# Design review: a minibinder against a Halobacteriales NUDIX hydrolase

## The starting design and how it sits

The starting design is a 69-residue helical minibinder aimed at a NUDIX hydrolase from Halobacteriales. Structures and outcomes alike are computed, not measured, so each effect on binding reflects how a predicted interface is rated.

Target sequence: MTDESRRPRAHTVGIPRRPRDGGEELLVERYTRDGPFYRPIGGGIEFGEHSHEAVVREFREETGYAVEPRAFLGVSENVFTFDGTSGHEVSLVYEVAFLADEPYESETITVTEESDGSTREATWHTPAELRVYGEPCYPEGLFDLLGGADRITTP

Starting binder sequence: RRGSEKMDDEEFEVYDDAIKEIYGDRDAGSPEEMALFAAFIEEARRYAEEHGISLPDATVEVARRRLAR

The binder's N-terminal loop, from E5 to M7, runs along target residues T63 to A66 and A100 to E102. Helix 1 presents F12, Y15, I19, K20 and Y23 to a surface that includes target H52, E53, V56, R60 and A66, and its D16 forms a salt bridge with target R60. Helix 2 lays M34, F37 and I41 over the target strand around E68 and P69. Helix 3 gathers L55, P56 and T59 around target L99.

Each mutant carries one change to the binder and is compared with the parent, the best design up to that point.

## Helix 1, helix 2 and the N-terminal loop

With Y15→R, the modelled interface deteriorates sharply. The parent's tyrosine rests against target V56, A66 and L99 and hydrogen-bonds to the backbone of target V67, whereas the mutant cannot be placed reliably. A flexible, charged side chain is probably a poor substitute for a ring among these nonpolar residues.

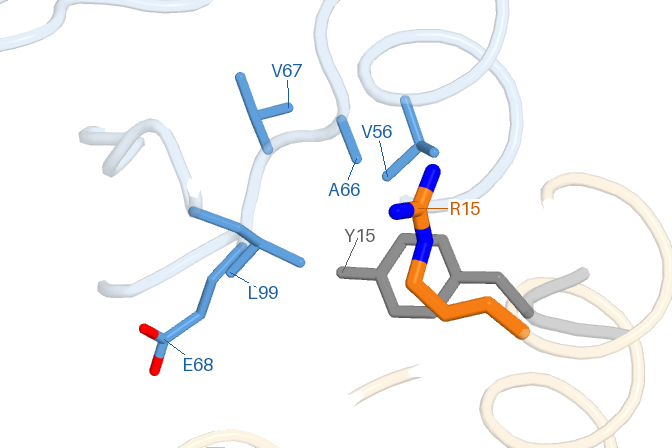
Y15→R laid onto the parent's pose near target V56, A66, V67, E68 and L99, with the old side chain gray, the new one orange and target residues blue. Dashes in these pictures mark polar contacts in a single prediction; the text follows the consensus of the predictions, so the two can differ.

D8→T leaves the modelled interface essentially unchanged. Neither side chain makes a lasting contact with the target from this loop position, which may explain the indifference. Binder A28 settles against target H52 without evident benefit, and the parent stays.

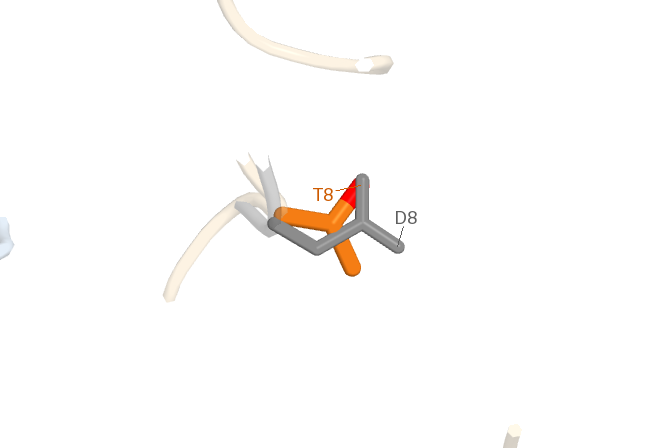
D8→T, with no target residue close enough to be drawn.

The modelled interface also holds steady with R45→K. The arginine in helix 2 only grazes target E68, and the lysine finds no stable partner, so there seems little to lose. Binder M34 picks up target R70, but the change is not kept.

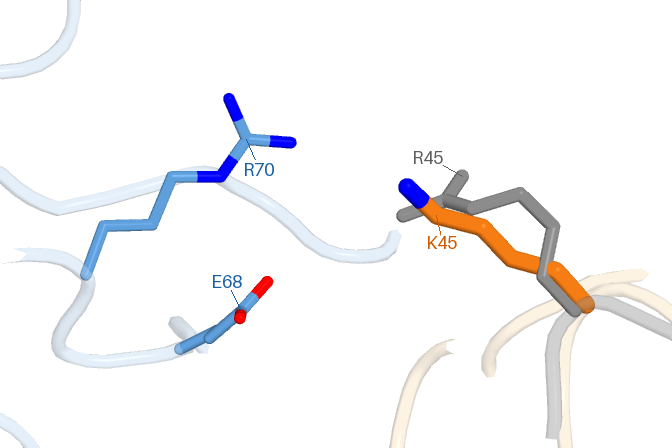
R45→K near target E68 and R70.

M7→V brings a large deterioration in the modelled interface. Methionine reaches from the N-terminal loop to target A66, and with valine there is no dependable predicted pose. Valine is also nonpolar, but it is short and branches next to the backbone, so reach and shape may matter here.

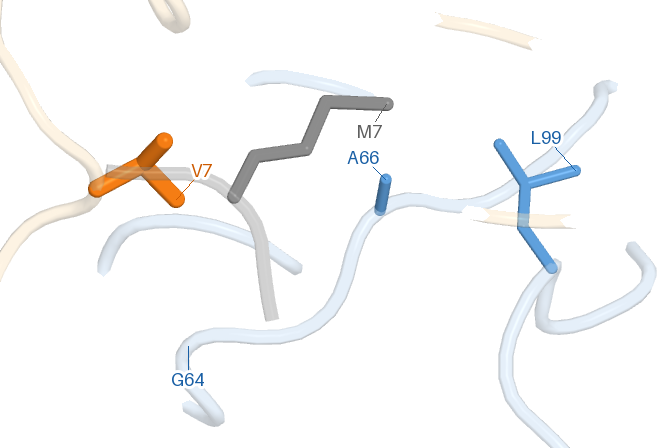
M7→V laid onto the parent's pose near target G64, A66 and L99.

## The connecting loop and the flanks of the site

A28→I makes the modelled interface deteriorate. Alanine, in the loop between helices 1 and 2, skims target S51, H52 and Y94, while isoleucine lies against target F72 and L92. Those nonpolar contacts look attractive and do not explain the decline. Possibly the added bulk disturbs how the loop sits.

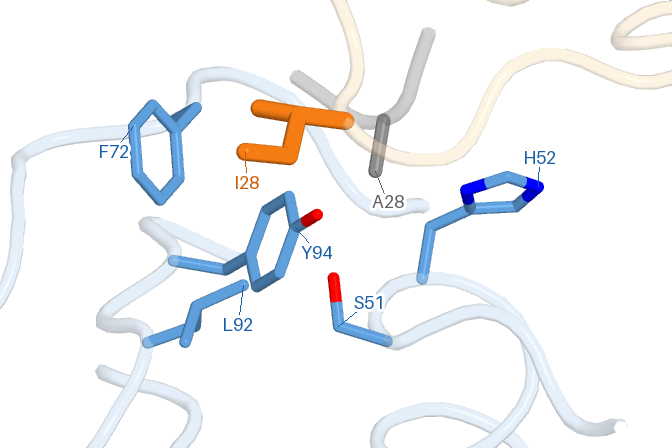
A28→I among target S51, H52, F72, L92 and Y94.

After I19→E, the modelled interface deteriorates severely. Isoleucine covers target V56, and the glutamate mutant has no trustworthy placement. The likely cost is the exchange of a nonpolar contact for a charge that prefers water, perhaps compounded by repulsion from target E53.

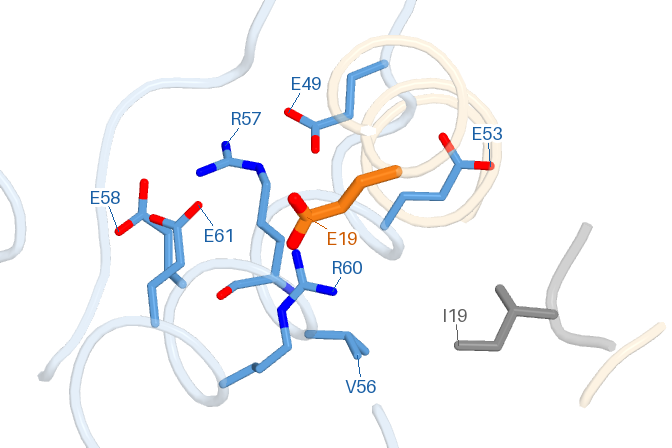
I19→E laid onto the parent's pose, with target residues including E53, V56, R57 and R60.

G29→L likewise causes a steep deterioration of the modelled interface. The glycine only brushes target F72 and Y94, yet replacing it leaves the binder's position uncertain. Contacts alone do not account for this. The loop may need a backbone shape that glycine adopts easily, or it may lack room for leucine.

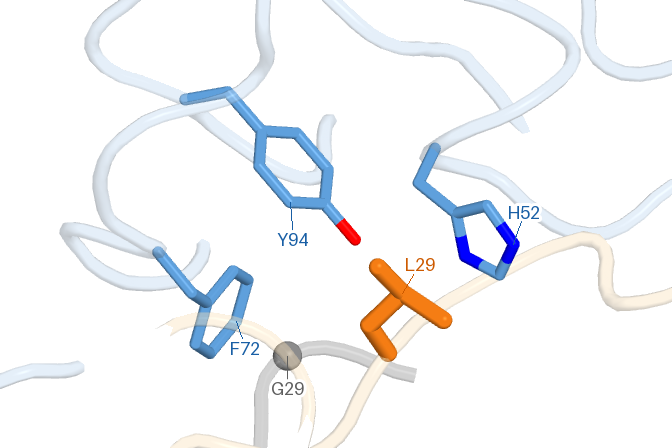
G29→L laid onto the parent's pose near target H52, F72 and Y94.

The modelled interface deteriorates with E5→Y. Although the glutamate sits near the like charges of target D101 and E102, it hydrogen-bonds to their backbone and leans on target A100 and E102. Tyrosine keeps just a glancing contact with target A100. The lost hydrogen bonds appear to outweigh any relief from repulsion.

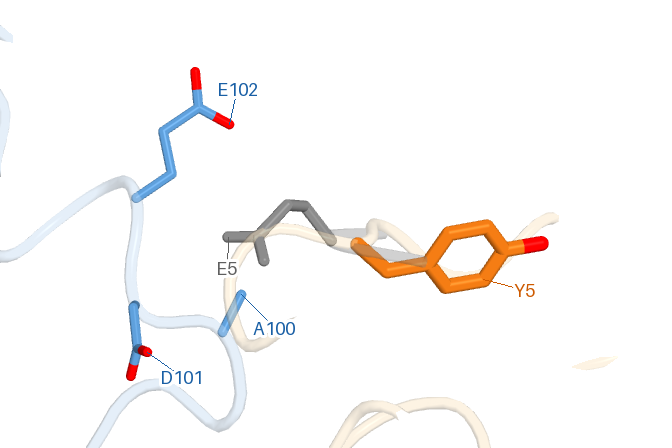
E5→Y beside target A100, D101 and E102.

## The faces of helices 1 and 2

For I41→K, the deterioration of the modelled interface is large. Isoleucine in helix 2 sits against target E68, so a positive charge might seem a natural fit, but the mutant's pose is unreliable. The position probably needs nonpolar bulk, either against the glutamate's carbon chain or within the binder's own fold.

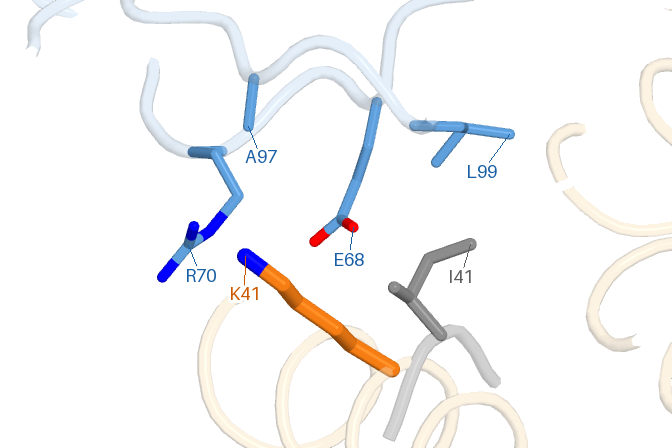
I41→K near target E68, R70, A97 and L99.

K20→R makes no appreciable difference to the modelled interface. Lysine lies along target E53, and arginine keeps the charge while touching that residue more lightly. Elsewhere, binder A28 meets target H52 and binder M34 meets target R70. Either basic residue seems acceptable, and the parent keeps its lysine.

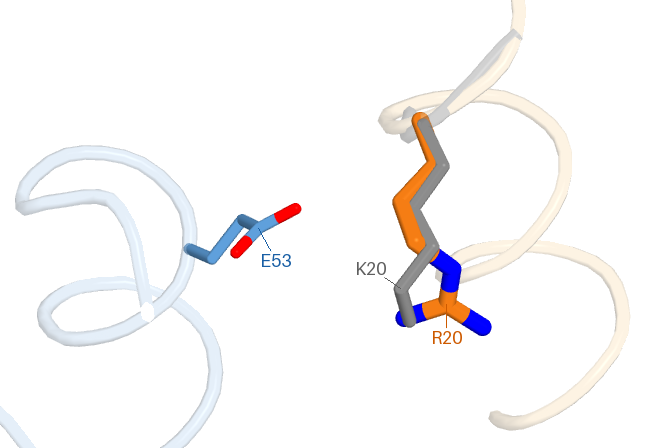
K20→R beside target E53.

Under F37→R, the modelled interface deteriorates heavily. Phenylalanine covers target E68 and P69, while arginine forms a salt bridge with the former and a hydrogen bond to the backbone of the latter. However, binder I19 loses target V56, binder P56 loses target A100, and binder T59 loses target L99. The new polar bonds seem to come at the expense of the fit of helices 1 and 3.

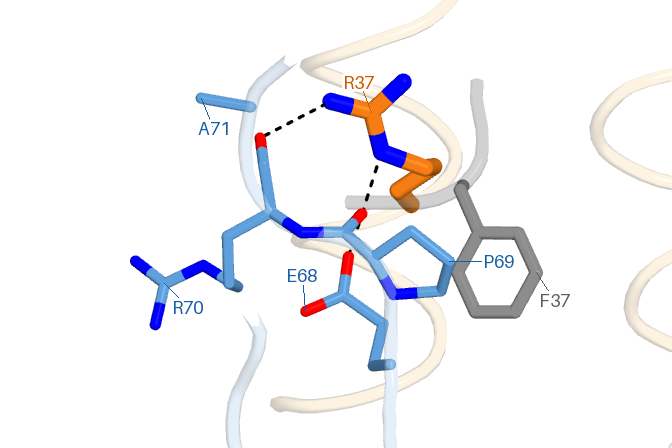
F37→R near target E68, P69, R70 and A71.

Y15→Q produces a major deterioration in the modelled interface. The tyrosine's contacts with target V56, A66, V67 and L99 give way to an uncertain pose. Glutamine is neutral and can hydrogen-bond, yet it fares as poorly as arginine, which suggests that the loss of the broad aromatic ring is the shared problem.

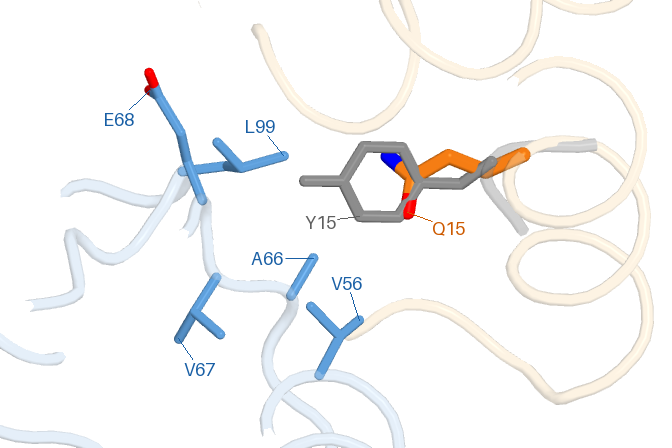
Y15→Q among target V56, A66, V67, E68 and L99.

With F37→M, the modelled interface improves. Where phenylalanine touches target E68 and P69, methionine rests mainly on E68. Binder M34 gains target R70, but it also does so in mutants that bring no benefit, so the contacts do not fully explain the gain. A flexible nonpolar chain may follow this strand better than a rigid ring or a charged arginine. This mutant becomes the parent.

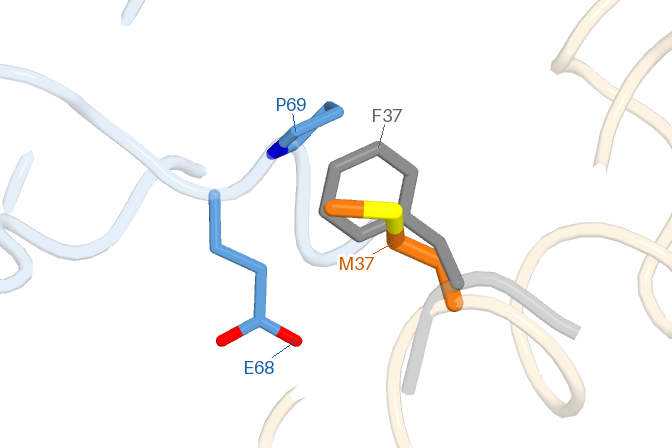
F37→M beside target E68 and P69.

I19→R, made on the new parent, causes the modelled interface to deteriorate. Arginine gives up the isoleucine's contact with target V56 for a hydrogen bond to target H52 and a salt bridge with target E68. Binder Y15 bonds to that glutamate too but leaves target V56 and A66, and binder K20 leaves target E53. New contacts from binder M7 to target R60 and from binder F12 to target V56 do not make up the difference. With both charges faring poorly, position 19 appears to favor a nonpolar side chain.

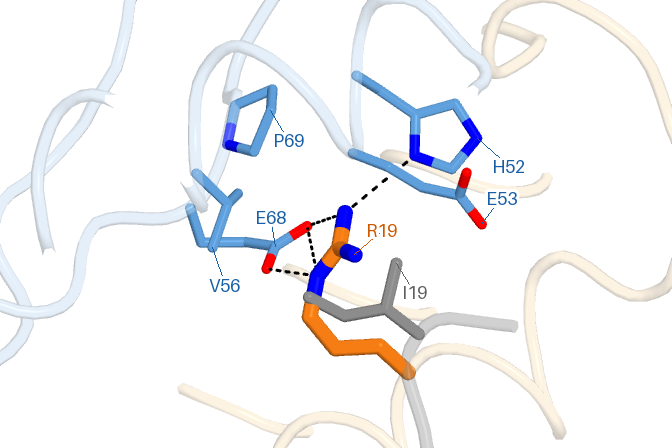
I19→R near target H52, E53, V56, E68 and P69.

## Around target A66, L99 and R60

The modelled interface deteriorates greatly with M7→R. Methionine's contact with target A66 gives way to a pose that cannot be trusted. Arginine has length but is charged, and valine is nonpolar but short, so together they suggest that this spot needs both reach and nonpolar character.

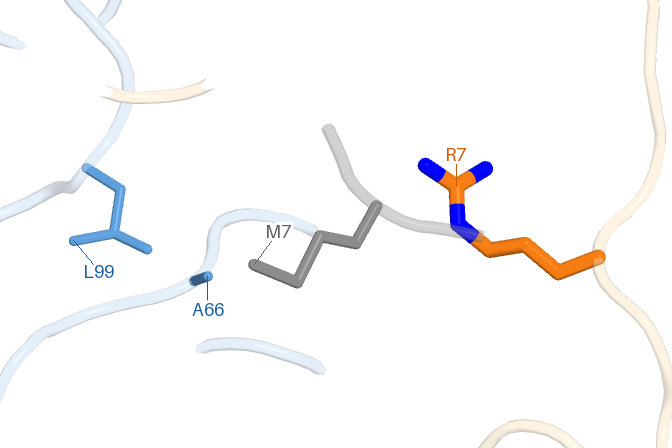
M7→R laid onto the parent's pose near target A66 and L99.

P56→K leads to a deterioration of the modelled interface. The proline in helix 3 nestles against target L99 and A100, whereas lysine makes only faint contact with L99. Binder E5 gains a contact with target D101, which does not compensate. A compact, nonpolar ring probably suits this patch better than a long, charged chain.

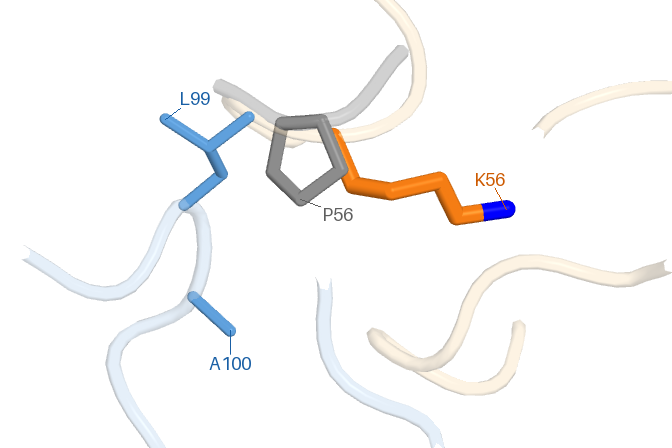
P56→K beside target L99 and A100.

D16→M improves the modelled interface. In the current parent, the aspartate is only loosely in touch with target V56 and R60, so its original salt bridge is no longer there to lose. Methionine lies across target E53 and V56, plausibly extending the nonpolar face of helix 1. Binder F12 also reaches target V56, and the backbone of binder M7 and D8 hydrogen-bonds to target R60. The change is kept.

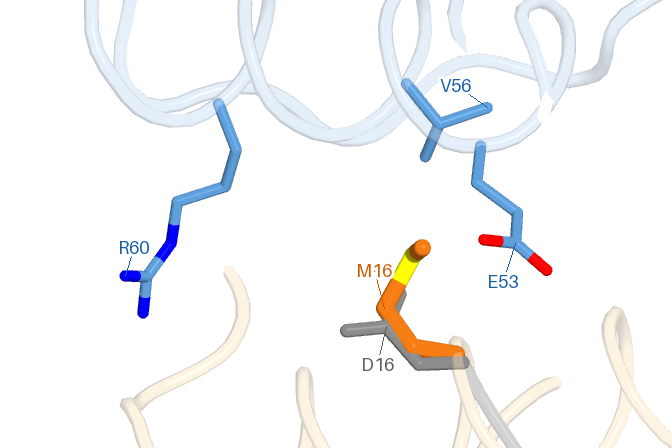
D16→M near target E53, V56 and R60.

## The resulting design

The best design overall carries D16→M + F37→M. Its modelled interface is confidently predicted and improves on that of the starting design. Target R60 has a salt bridge in this complex too, now with binder D9.

Final binder sequence: RRGSEKMDDEEFEVYMDAIKEIYGDRDAGSPEEMALMAAFIEEARRYAEEHGISLPDATVEVARRRLAR

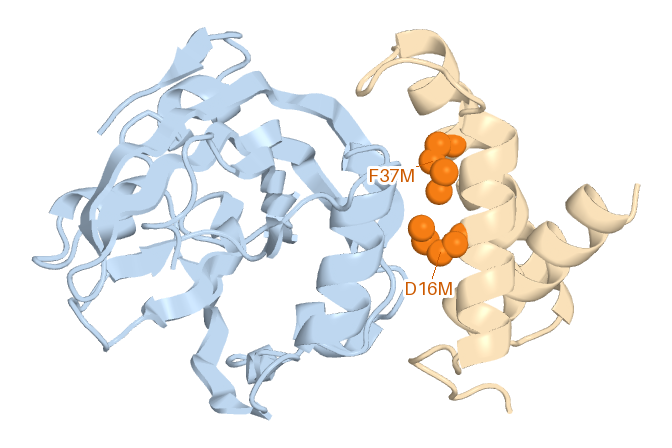
The whole final complex, with the target pale blue, the binder pale orange and the side chains changed by D16→M + F37→M as orange spheres.

## What this target wants from a binder

The predictions favor nonpolar coverage of target V56, A66 and L99 and of the strand at target E68 and P69. On binder helix 1, that means tyrosine at 15, with its ring and its hydrogen bond to the target backbone, isoleucine at 19 and methionine at 16. Helix 2 does best with a flexible methionine at 37 and isoleucine at 41, and helix 3 with a compact proline at 56. Binder F12, M34, L55 and T59 also line the interface, though no mutant tests them.

In the binder's loops, the predictions favor a long nonpolar residue at 7, a glutamate at 5 that bonds to the target backbone, and small residues at 28 and 29. Binder positions 8, 20 and 45 tolerate the modest changes tried.

The main thing to avoid is charge at the binder's nonpolar contact positions, even where target E68 offers a partner. Arginine at binder position 19 or 37 makes that salt bridge, yet each loses packing elsewhere and gives a poorer modelled interface.